# Nanobody variants against an HTH cro/C1-type domain-containing protein

The target is an HTH cro/C1-type domain-containing protein from Bacillota.

Target sequence: MPISIKLKEILKERDLSQRELARITGLRPNTISHLCSDNVDRVYLSTIETVCKVLDIDIQELIEVE

Starting nanobody, numbered sequentially rather than by an antibody scheme: QWQLVESGGGLVQAGGSLRLSCTASGFTYPVTMEGWYRQTAGNEREWVAFIYSDGRILYADSVEGRFTISRDNAKNTVYLQMNSLKPEDTAVYYCAALERNPRIYRGRMYWGQGTPVTVSS

A model of the two together, with the target as the first chain:
Amino acid sequence: MPISIKLKEILKERDLSQRELARITGLRPNTISHLCSDNVDRVYLSTIETVCKVLDIDIQELIEVE
Amino acid sequence: QWQLVESGGGLVQAGGSLRLSCTASGFTYPVTMEGWYRQTAGNEREWVAFIYSDGRILYADSVEGRFTISRDNAKNTVYLQMNSLKPEDTAVYYCAALERNPRIYRGRMYWGQGTPVTVSS
């Protein structure tokens, strides 16, 4: 897939669990676990914005294009 | 050489208070988010609080209302005021800082050495 979501890697770098991120963001745990999976083909822009703000990253740090 | 120097830990009675401090120095790029993690024996570290350079503050549910994070920019120091302490707050507390390199990295998180806190019942 030429587009990848680096959320799983960033969480490891920040020593944050998926559960902790769900609590911080107010997103459902399943939303976070899906974003960390290999099967992401769609995501809401609001979800991207929220995650980037909490992790203090830009969108190009979260979503990479090959 | 970057440093994160924690202080303020110790032994305190349940219901008591402690103030932790963390002084940052030696970072090449801006530190944009700071915070506290804690670790009990045999468990993974858990997030406690973040303070962002834009003034946003976030707390873990377990500490909200009891702990207050703050920053003194002149001293380059972050504080964690811990009130109404409970035995389950017993842990080693680690200061954390996110250094943002806008060109190479998506930021790098650094942790201090830890300062132990014991809350006796």

All structures are predicted, and the binding outcomes are computed from them rather than measured.

## Arg56Tyr/Tyr105His/Arg106Leu

Arg56Tyr/Tyr105His/Arg106Leu is predicted to leave the nanobody far less able to bind than the starting design, which remains the template for further mutation. In the template, CDR2 Arg56 hydrogen-bonds to the backbone of target Lys53. In CDR3, Tyr105 grazes target Glu61, and Arg106 forms salt bridges with target Glu13 and Glu64. Losing both arginines may be costly, but the variant has no reliable modelled placement to confirm this.

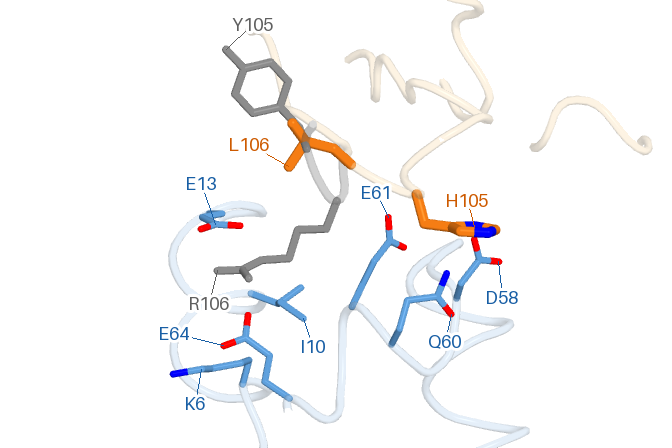
Arg106Leu and Tyr105His overlaid on the template's pose, with old side chains gray, new ones orange and target residues, including Glu13, Glu61 and Glu64, blue. These views use one predicted model apiece and draw its polar contacts as dashes; only those that persist from model to model count as bonds in the text.

## Leu58Tyr

The predicted affinity conferred by Leu58Tyr exceeds that of the template. Both side chains at this CDR2 position rest against target Ile24, and the broader aromatic ring may cover that helical surface better. Nearby, binder Phe50 gains contact with Ile24, while binder Trp47 and the Tyr59 backbone reach target Arg23. This design becomes the template.

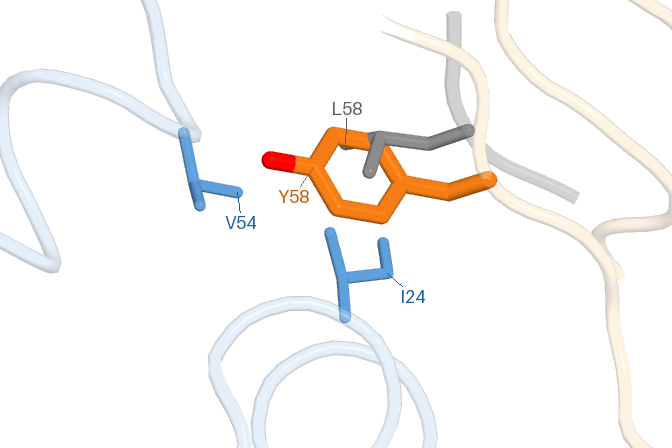
Leu58Tyr beside target Ile24 and Val54.

## Arg100Lys/Arg106Leu

With Arg100Lys/Arg106Leu, the nanobody is expected to bind more weakly than the template. CDR3 Arg100 forms salt bridges with target Asp56, Asp58 and Glu61. Lysine keeps only the last of these and sits near the like charge of target Arg14. Leu106 retains contact with target Ile10 but loses the bridge to Glu13. Reduced charge pairing is a plausible cause, though neither mutation is isolated.

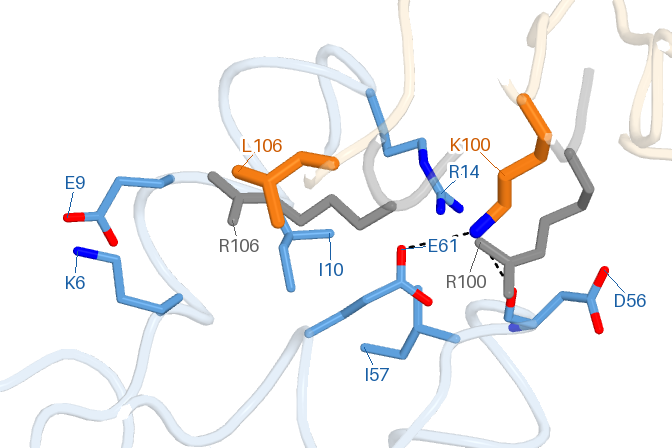
Arg106Leu and Arg100Lys with target Ile10, Arg14, Asp56 and Glu61.

## Leu98Ile/Arg108Lys/Met109Arg

According to the model, Leu98Ile/Arg108Lys/Met109Arg likely diminishes binding greatly. In the template's CDR3, Leu98 and Met109 both lie against target Arg14, while Arg108 has no consistent partner. The variant cannot be placed reliably, so disruption of the nonpolar surroundings of Arg14 is only an inference.

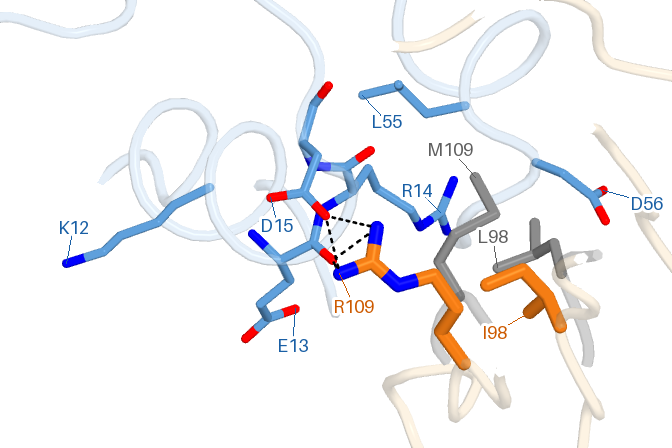
Met109Arg and Leu98Ile with target Glu13, Arg14, Asp15 and Asp56.

## Tyr58Ala/Arg100Glu/Met109Phe

The modelled interaction of Tyr58Ala/Arg100Glu/Met109Phe loses much strength against the template. Alanine removes the ring on target Ile24, glutamate reverses a charge facing the target's acidic cluster, and phenylalanine puts a rigid ring where methionine meets target Arg14. Any of these could contribute, and no dependable complex emerges to distinguish them.

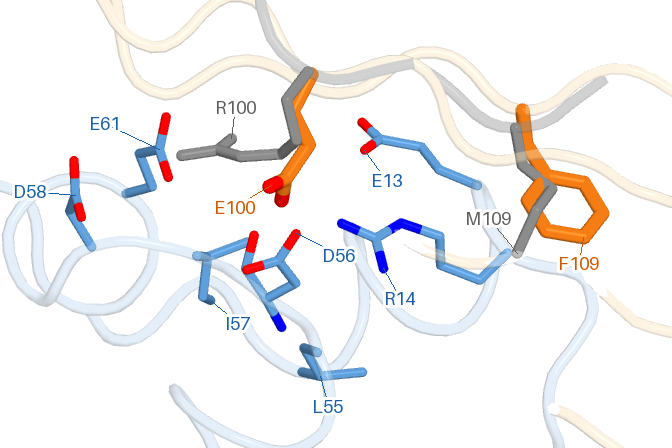
Arg100Glu and Met109Phe overlaid on the template's pose, near target Arg14, Asp56, Asp58 and Glu61.

## Leu98Lys

The predicted effect of Leu98Lys on binding, judged against the template, is a large reduction. Binder Leu98 sits against target Arg14 and Asp56, and this mutation alone leaves the binding geometry uncertain. Lysine could in principle pair with the aspartate, but a positive charge beside the arginine probably costs more than it returns.

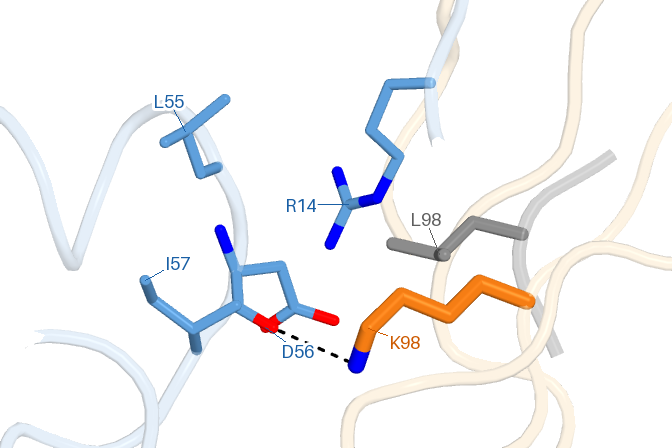
Leu98Lys with target Arg14, Leu55, Asp56 and Ile57.

## Phe50Trp/Pro102Tyr

Phe50Trp/Pro102Tyr is predicted to leave the nanobody better able to bind. In CDR2, Phe50 contacts target Leu16 and Ile24, whereas Trp50 spans Leu16 and Leu55. In CDR3, Pro102 has no regular partner and Tyr102 only brushes target Asp56. The larger indole may fill the hydrophobic patch better, although the two mutations are not separated. Both enter the template.

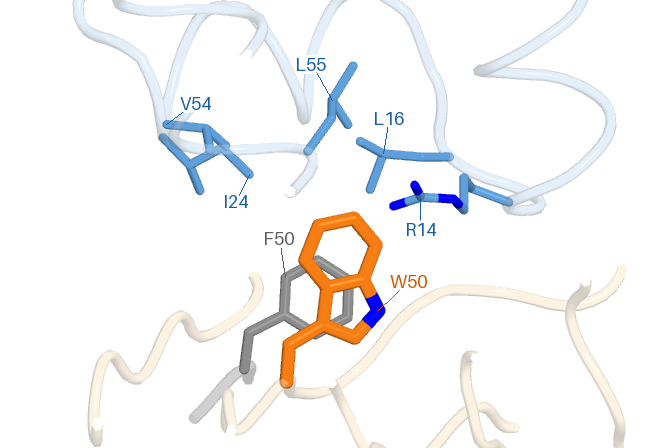
Phe50Trp among target Arg14, Leu16, Ile24 and Leu55.

## Tyr58Lys/Leu98Ile

The computed affinity of Tyr58Lys/Leu98Ile trails far behind that of the template. Lys58 still contacts target Ile24 and Val54, adding a hydrogen bond to the Ile24 backbone, and Ile98 still meets target Arg14. However, the nanobody shifts, and framework Tyr37 and Arg45 lose contacts at target Arg14 and Asp15. These more distant losses may explain the decline.

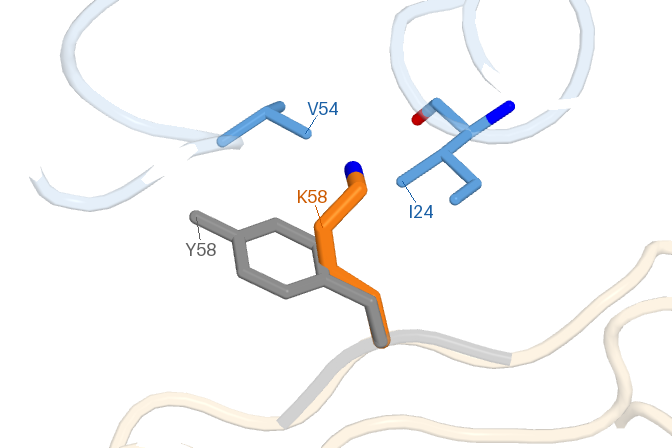
Tyr58Lys near target Ile24 and Val54, with the template overlaid on the variant's pose.

## Arg56Leu/Tyr58Arg/Tyr59Glu

With Arg56Leu/Tyr58Arg/Tyr59Glu, the nanobody is expected to bind far more weakly than the template. Leu56 loses the hydrogen bond to the backbone of target Lys53, Arg58 only skims target Ile24 and Val54, and Glu59 loses its position's backbone hydrogen bond to target Arg23. This stretch of CDR2 largely disengages.

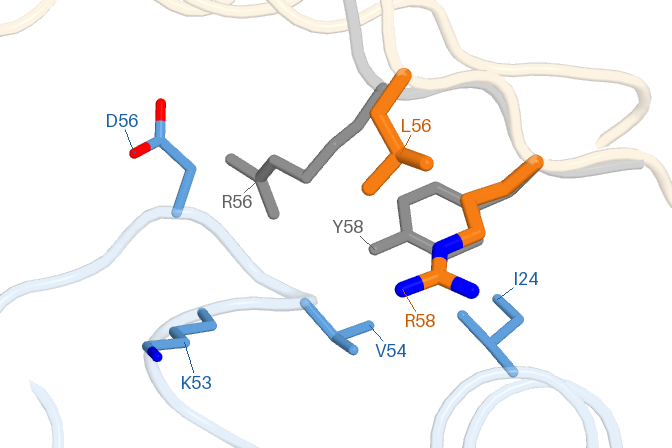
Tyr58Arg and Arg56Leu with target Ile24, Lys53, Val54 and Asp56.

## Tyr52Phe/Tyr105Arg

The model suggests that Tyr52Phe/Tyr105Arg has essentially no effect on binding. Lacking a hydroxyl, CDR2 Phe52 loses the hydrogen bond to the backbone of target Val54 but stays against Asp56. Arg105 gives up contact with target Glu61 while adding a salt bridge to Asp58 and a backbone hydrogen bond to Gln60. Gains and losses may cancel, and the template is retained.

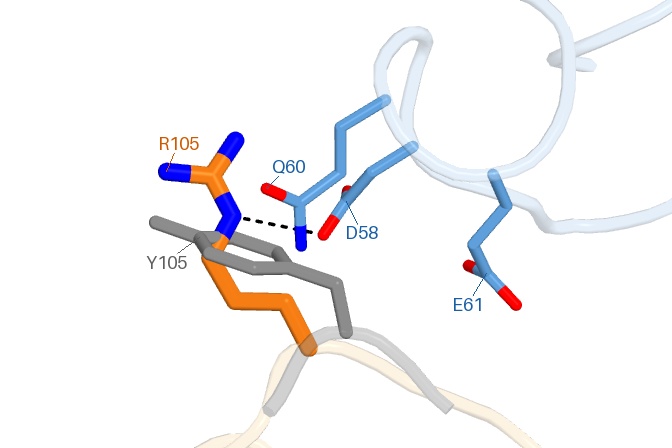
Tyr105Arg beside target Asp58, Gln60 and Glu61.

## Tyr58Ser/Tyr59Lys/Tyr105Asn

The predicted interaction of Tyr58Ser/Tyr59Lys/Tyr105Asn loses considerable strength against the template. Ser58 scarcely reaches target Ile24. Target Arg23 loses both its hydrogen bond to the backbone of binder residue 59 and its salt bridge to binder Glu64. Asn105 hydrogen-bonds to target Asp58 but no longer covers Gln60 and Glu61. Lost aromatic coverage and the release of Arg23 may both matter.

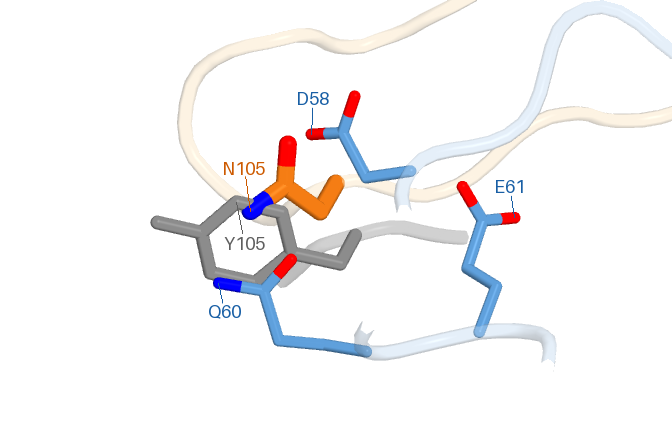
Tyr105Asn beside target Asp58, Gln60 and Glu61.

## Tyr59Val/Gly107Ser/Arg108Lys

The computed effect of Tyr59Val/Gly107Ser/Arg108Lys on binding is an improvement over the template. Where Gly107 only grazes target Glu61, Ser107 hydrogen-bonds to it through both backbone and side chain. Val59 preserves the backbone bond to target Arg23. Lys108 makes little contact, but neighboring Met109 now engages target Glu13. The new CDR3 bonds may outweigh the salt bridge lost between binder Arg100 and target Glu61, though no mutation can be credited alone. All three are carried forward.

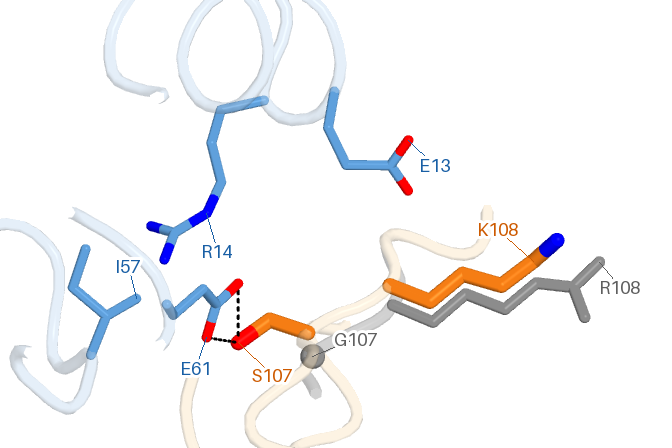
Gly107Ser and Arg108Lys with target Glu13, Arg14, Ile57 and Glu61.

## Arg56Glu

Arg56Glu is predicted to leave the nanobody less able to bind than the new template. Binder Arg56 hydrogen-bonds to the backbone of target Lys53 and forms a salt bridge with target Asp56. Glutamate trades both for a salt bridge to Lys53, and binder Trp50 and Tyr52 slip off target Leu55. The new charge pair apparently does not repay these losses.

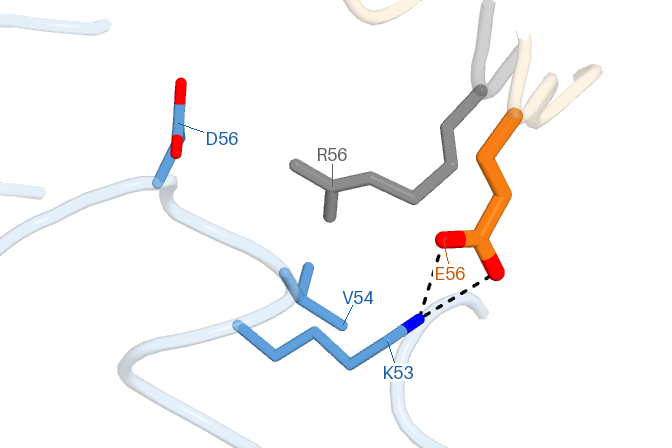
Arg56Glu with target Lys53, Val54 and Asp56.

## Met109Glu

The modelled affinity conferred by Met109Glu trails that of the template. Methionine lies along target Glu13 and Arg14, with its backbone hydrogen-bonded to Glu13. Glutamate keeps only the Arg14 contact and forms no salt bridge there. Repulsion from Glu13 may contribute.

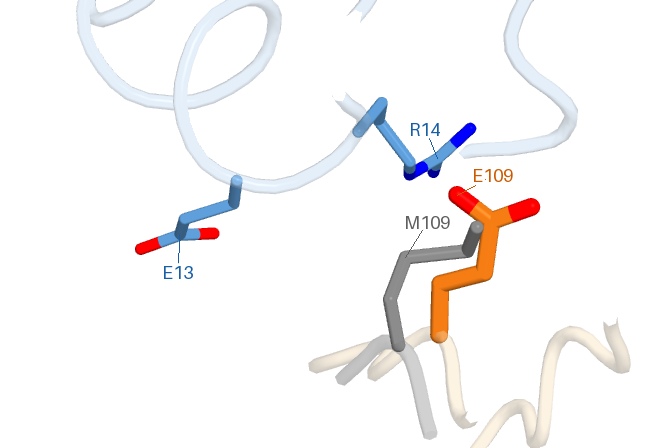
Met109Glu beside target Glu13 and Arg14.

## Met109Arg

With Met109Arg, the nanobody is expected to bind far more weakly than the template. Arg109 hydrogen-bonds to the target backbone at Glu13 and Arg14 and forms a salt bridge with Asp15. Framework Arg45 and Trp111, however, lose their hold on that aspartate, so the new arginine appears to displace existing partners. Neither charge tried here matches neutral methionine.

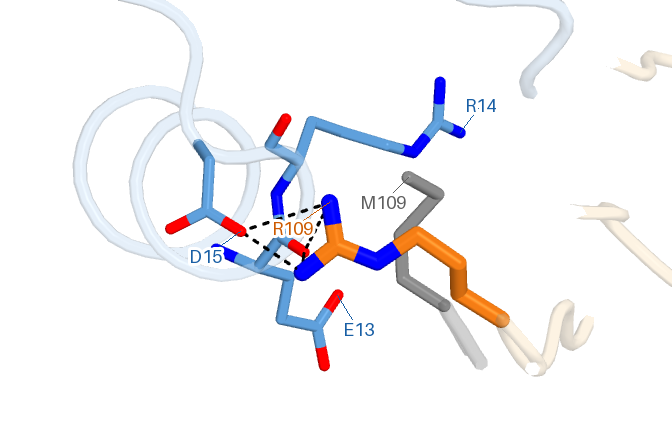
Met109Arg beside target Glu13, Arg14 and Asp15.

## Tyr58Arg/Arg100Gly/Ser107Phe

According to the model, Tyr58Arg/Arg100Gly/Ser107Phe likely diminishes binding severely. The mutations remove the ring on target Ile24 and Val54, the charge paired with target Asp56 and Asp58, and the hydroxyl bonded to target Glu61. The variant finds no well-defined placement, and the loss cannot be apportioned.

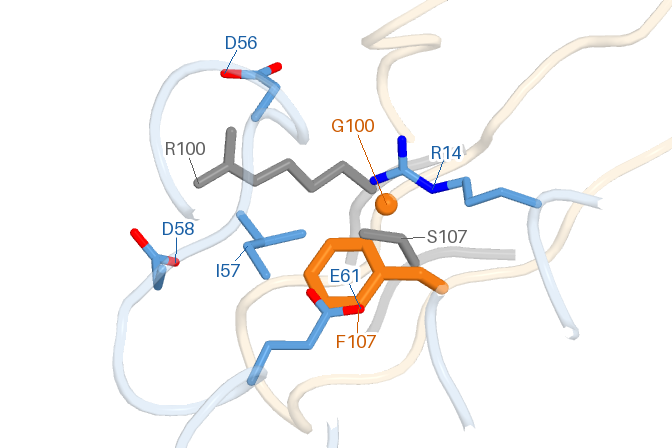
Ser107Phe and Arg100Gly overlaid on the template's pose, near target Asp56, Asp58 and Glu61.

## Tyr58Phe

The predicted interaction of Tyr58Phe keeps about the strength of the template. Phenylalanine covers target Ile24 and Val54 as tyrosine does, suggesting that the ring matters and the hydroxyl is dispensable. The template keeps Tyr58.

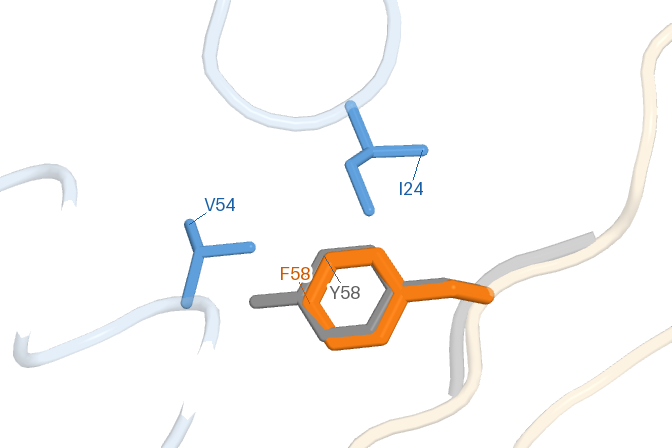
Tyr58Phe beside target Ile24 and Val54.

## Thr32Tyr/Tyr58Phe/Ser107Ile

The expected effect of Thr32Tyr/Tyr58Phe/Ser107Ile on binding is a large reduction from the template. CDR1 Tyr32 gains a hydrogen bond to target Arg14, but Ile107 meets target Glu61 without serine's hydrogen bonds, and binder Arg100 swaps its bridges to target Asp56 and Asp58 for one to Glu61. Because Tyr58Phe alone is neutral, one or both of the other mutations are probably responsible.

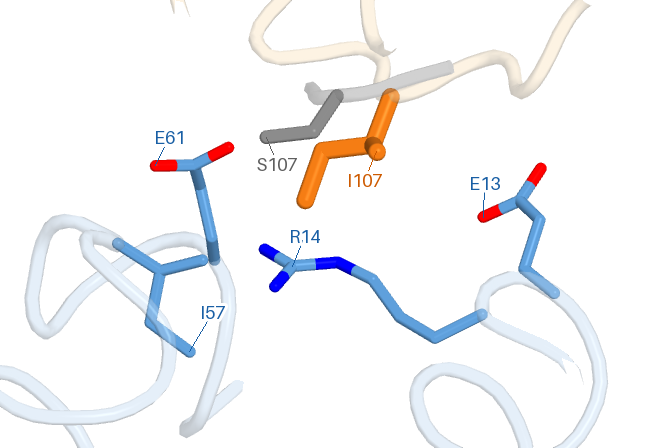
Ser107Ile with target Glu13, Arg14, Ile57 and Glu61.

## Arg106Lys

Arg106Lys is predicted to leave the nanobody about as able to bind as the template. Although Arg106 forms salt bridges in the starting design, here it only skims target Glu61. Lysine keeps the charge and is similarly peripheral, which may explain the tolerance. The template is unchanged.

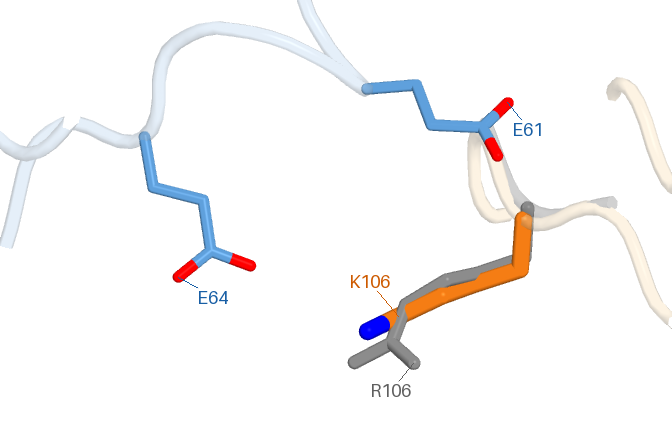
Arg106Lys near target Glu61 and Glu64.

## Final design and target preferences

The best design overall is Phe50Trp/Leu58Tyr/Tyr59Val/Pro102Tyr/Gly107Ser/Arg108Lys. Its interface is modelled with confidence, and its predicted binding is far better than that of the starting design.

Final sequence: QWQLVESGGGLVQAGGSLRLSCTASGFTYPVTMEGWYRQTAGNEREWVAWIYSDGRIYVADSVEGRFTISRDNAKNTVYLQMNSLKPEDTAVYYCAALERNYRIYRSKMYWGQGTPVTVSS

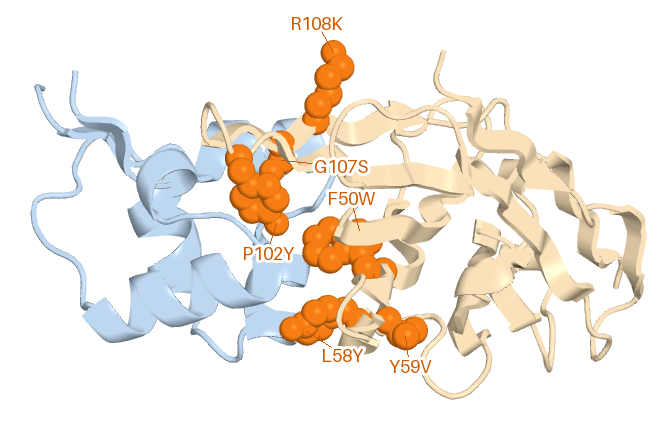
The whole final complex, with the target pale blue, the nanobody pale orange and side chains that differ from the start as orange spheres.

The predictions favor aromatic side chains over the target's hydrophobic patch of Leu16, Ile24, Val54 and Leu55, supplied by binder Trp47, Trp50, Tyr52 and either tyrosine or phenylalanine at 58. Every design with a small or charged residue at 58 fares much worse, though each carries other mutations. Binder position 59 holds target Arg23 through its backbone, with either tyrosine or valine.

At the target's acidic Asp56, Asp58 and Glu61, the predictions favor arginine at binder positions 56 and 100 and a small hydrogen-bond donor, serine, at 107. Around target Arg14 they favor nonpolar Leu98 and Met109, leaving target Asp15 to framework Tyr37, Arg45 and Trp111.

They disfavor lysine at binder position 98, either charge at 109 and glutamate at 56. Arg56Glu and Met109Arg each create a salt bridge yet lower predicted binding, so a new charge pair is best weighed against the contacts it displaces.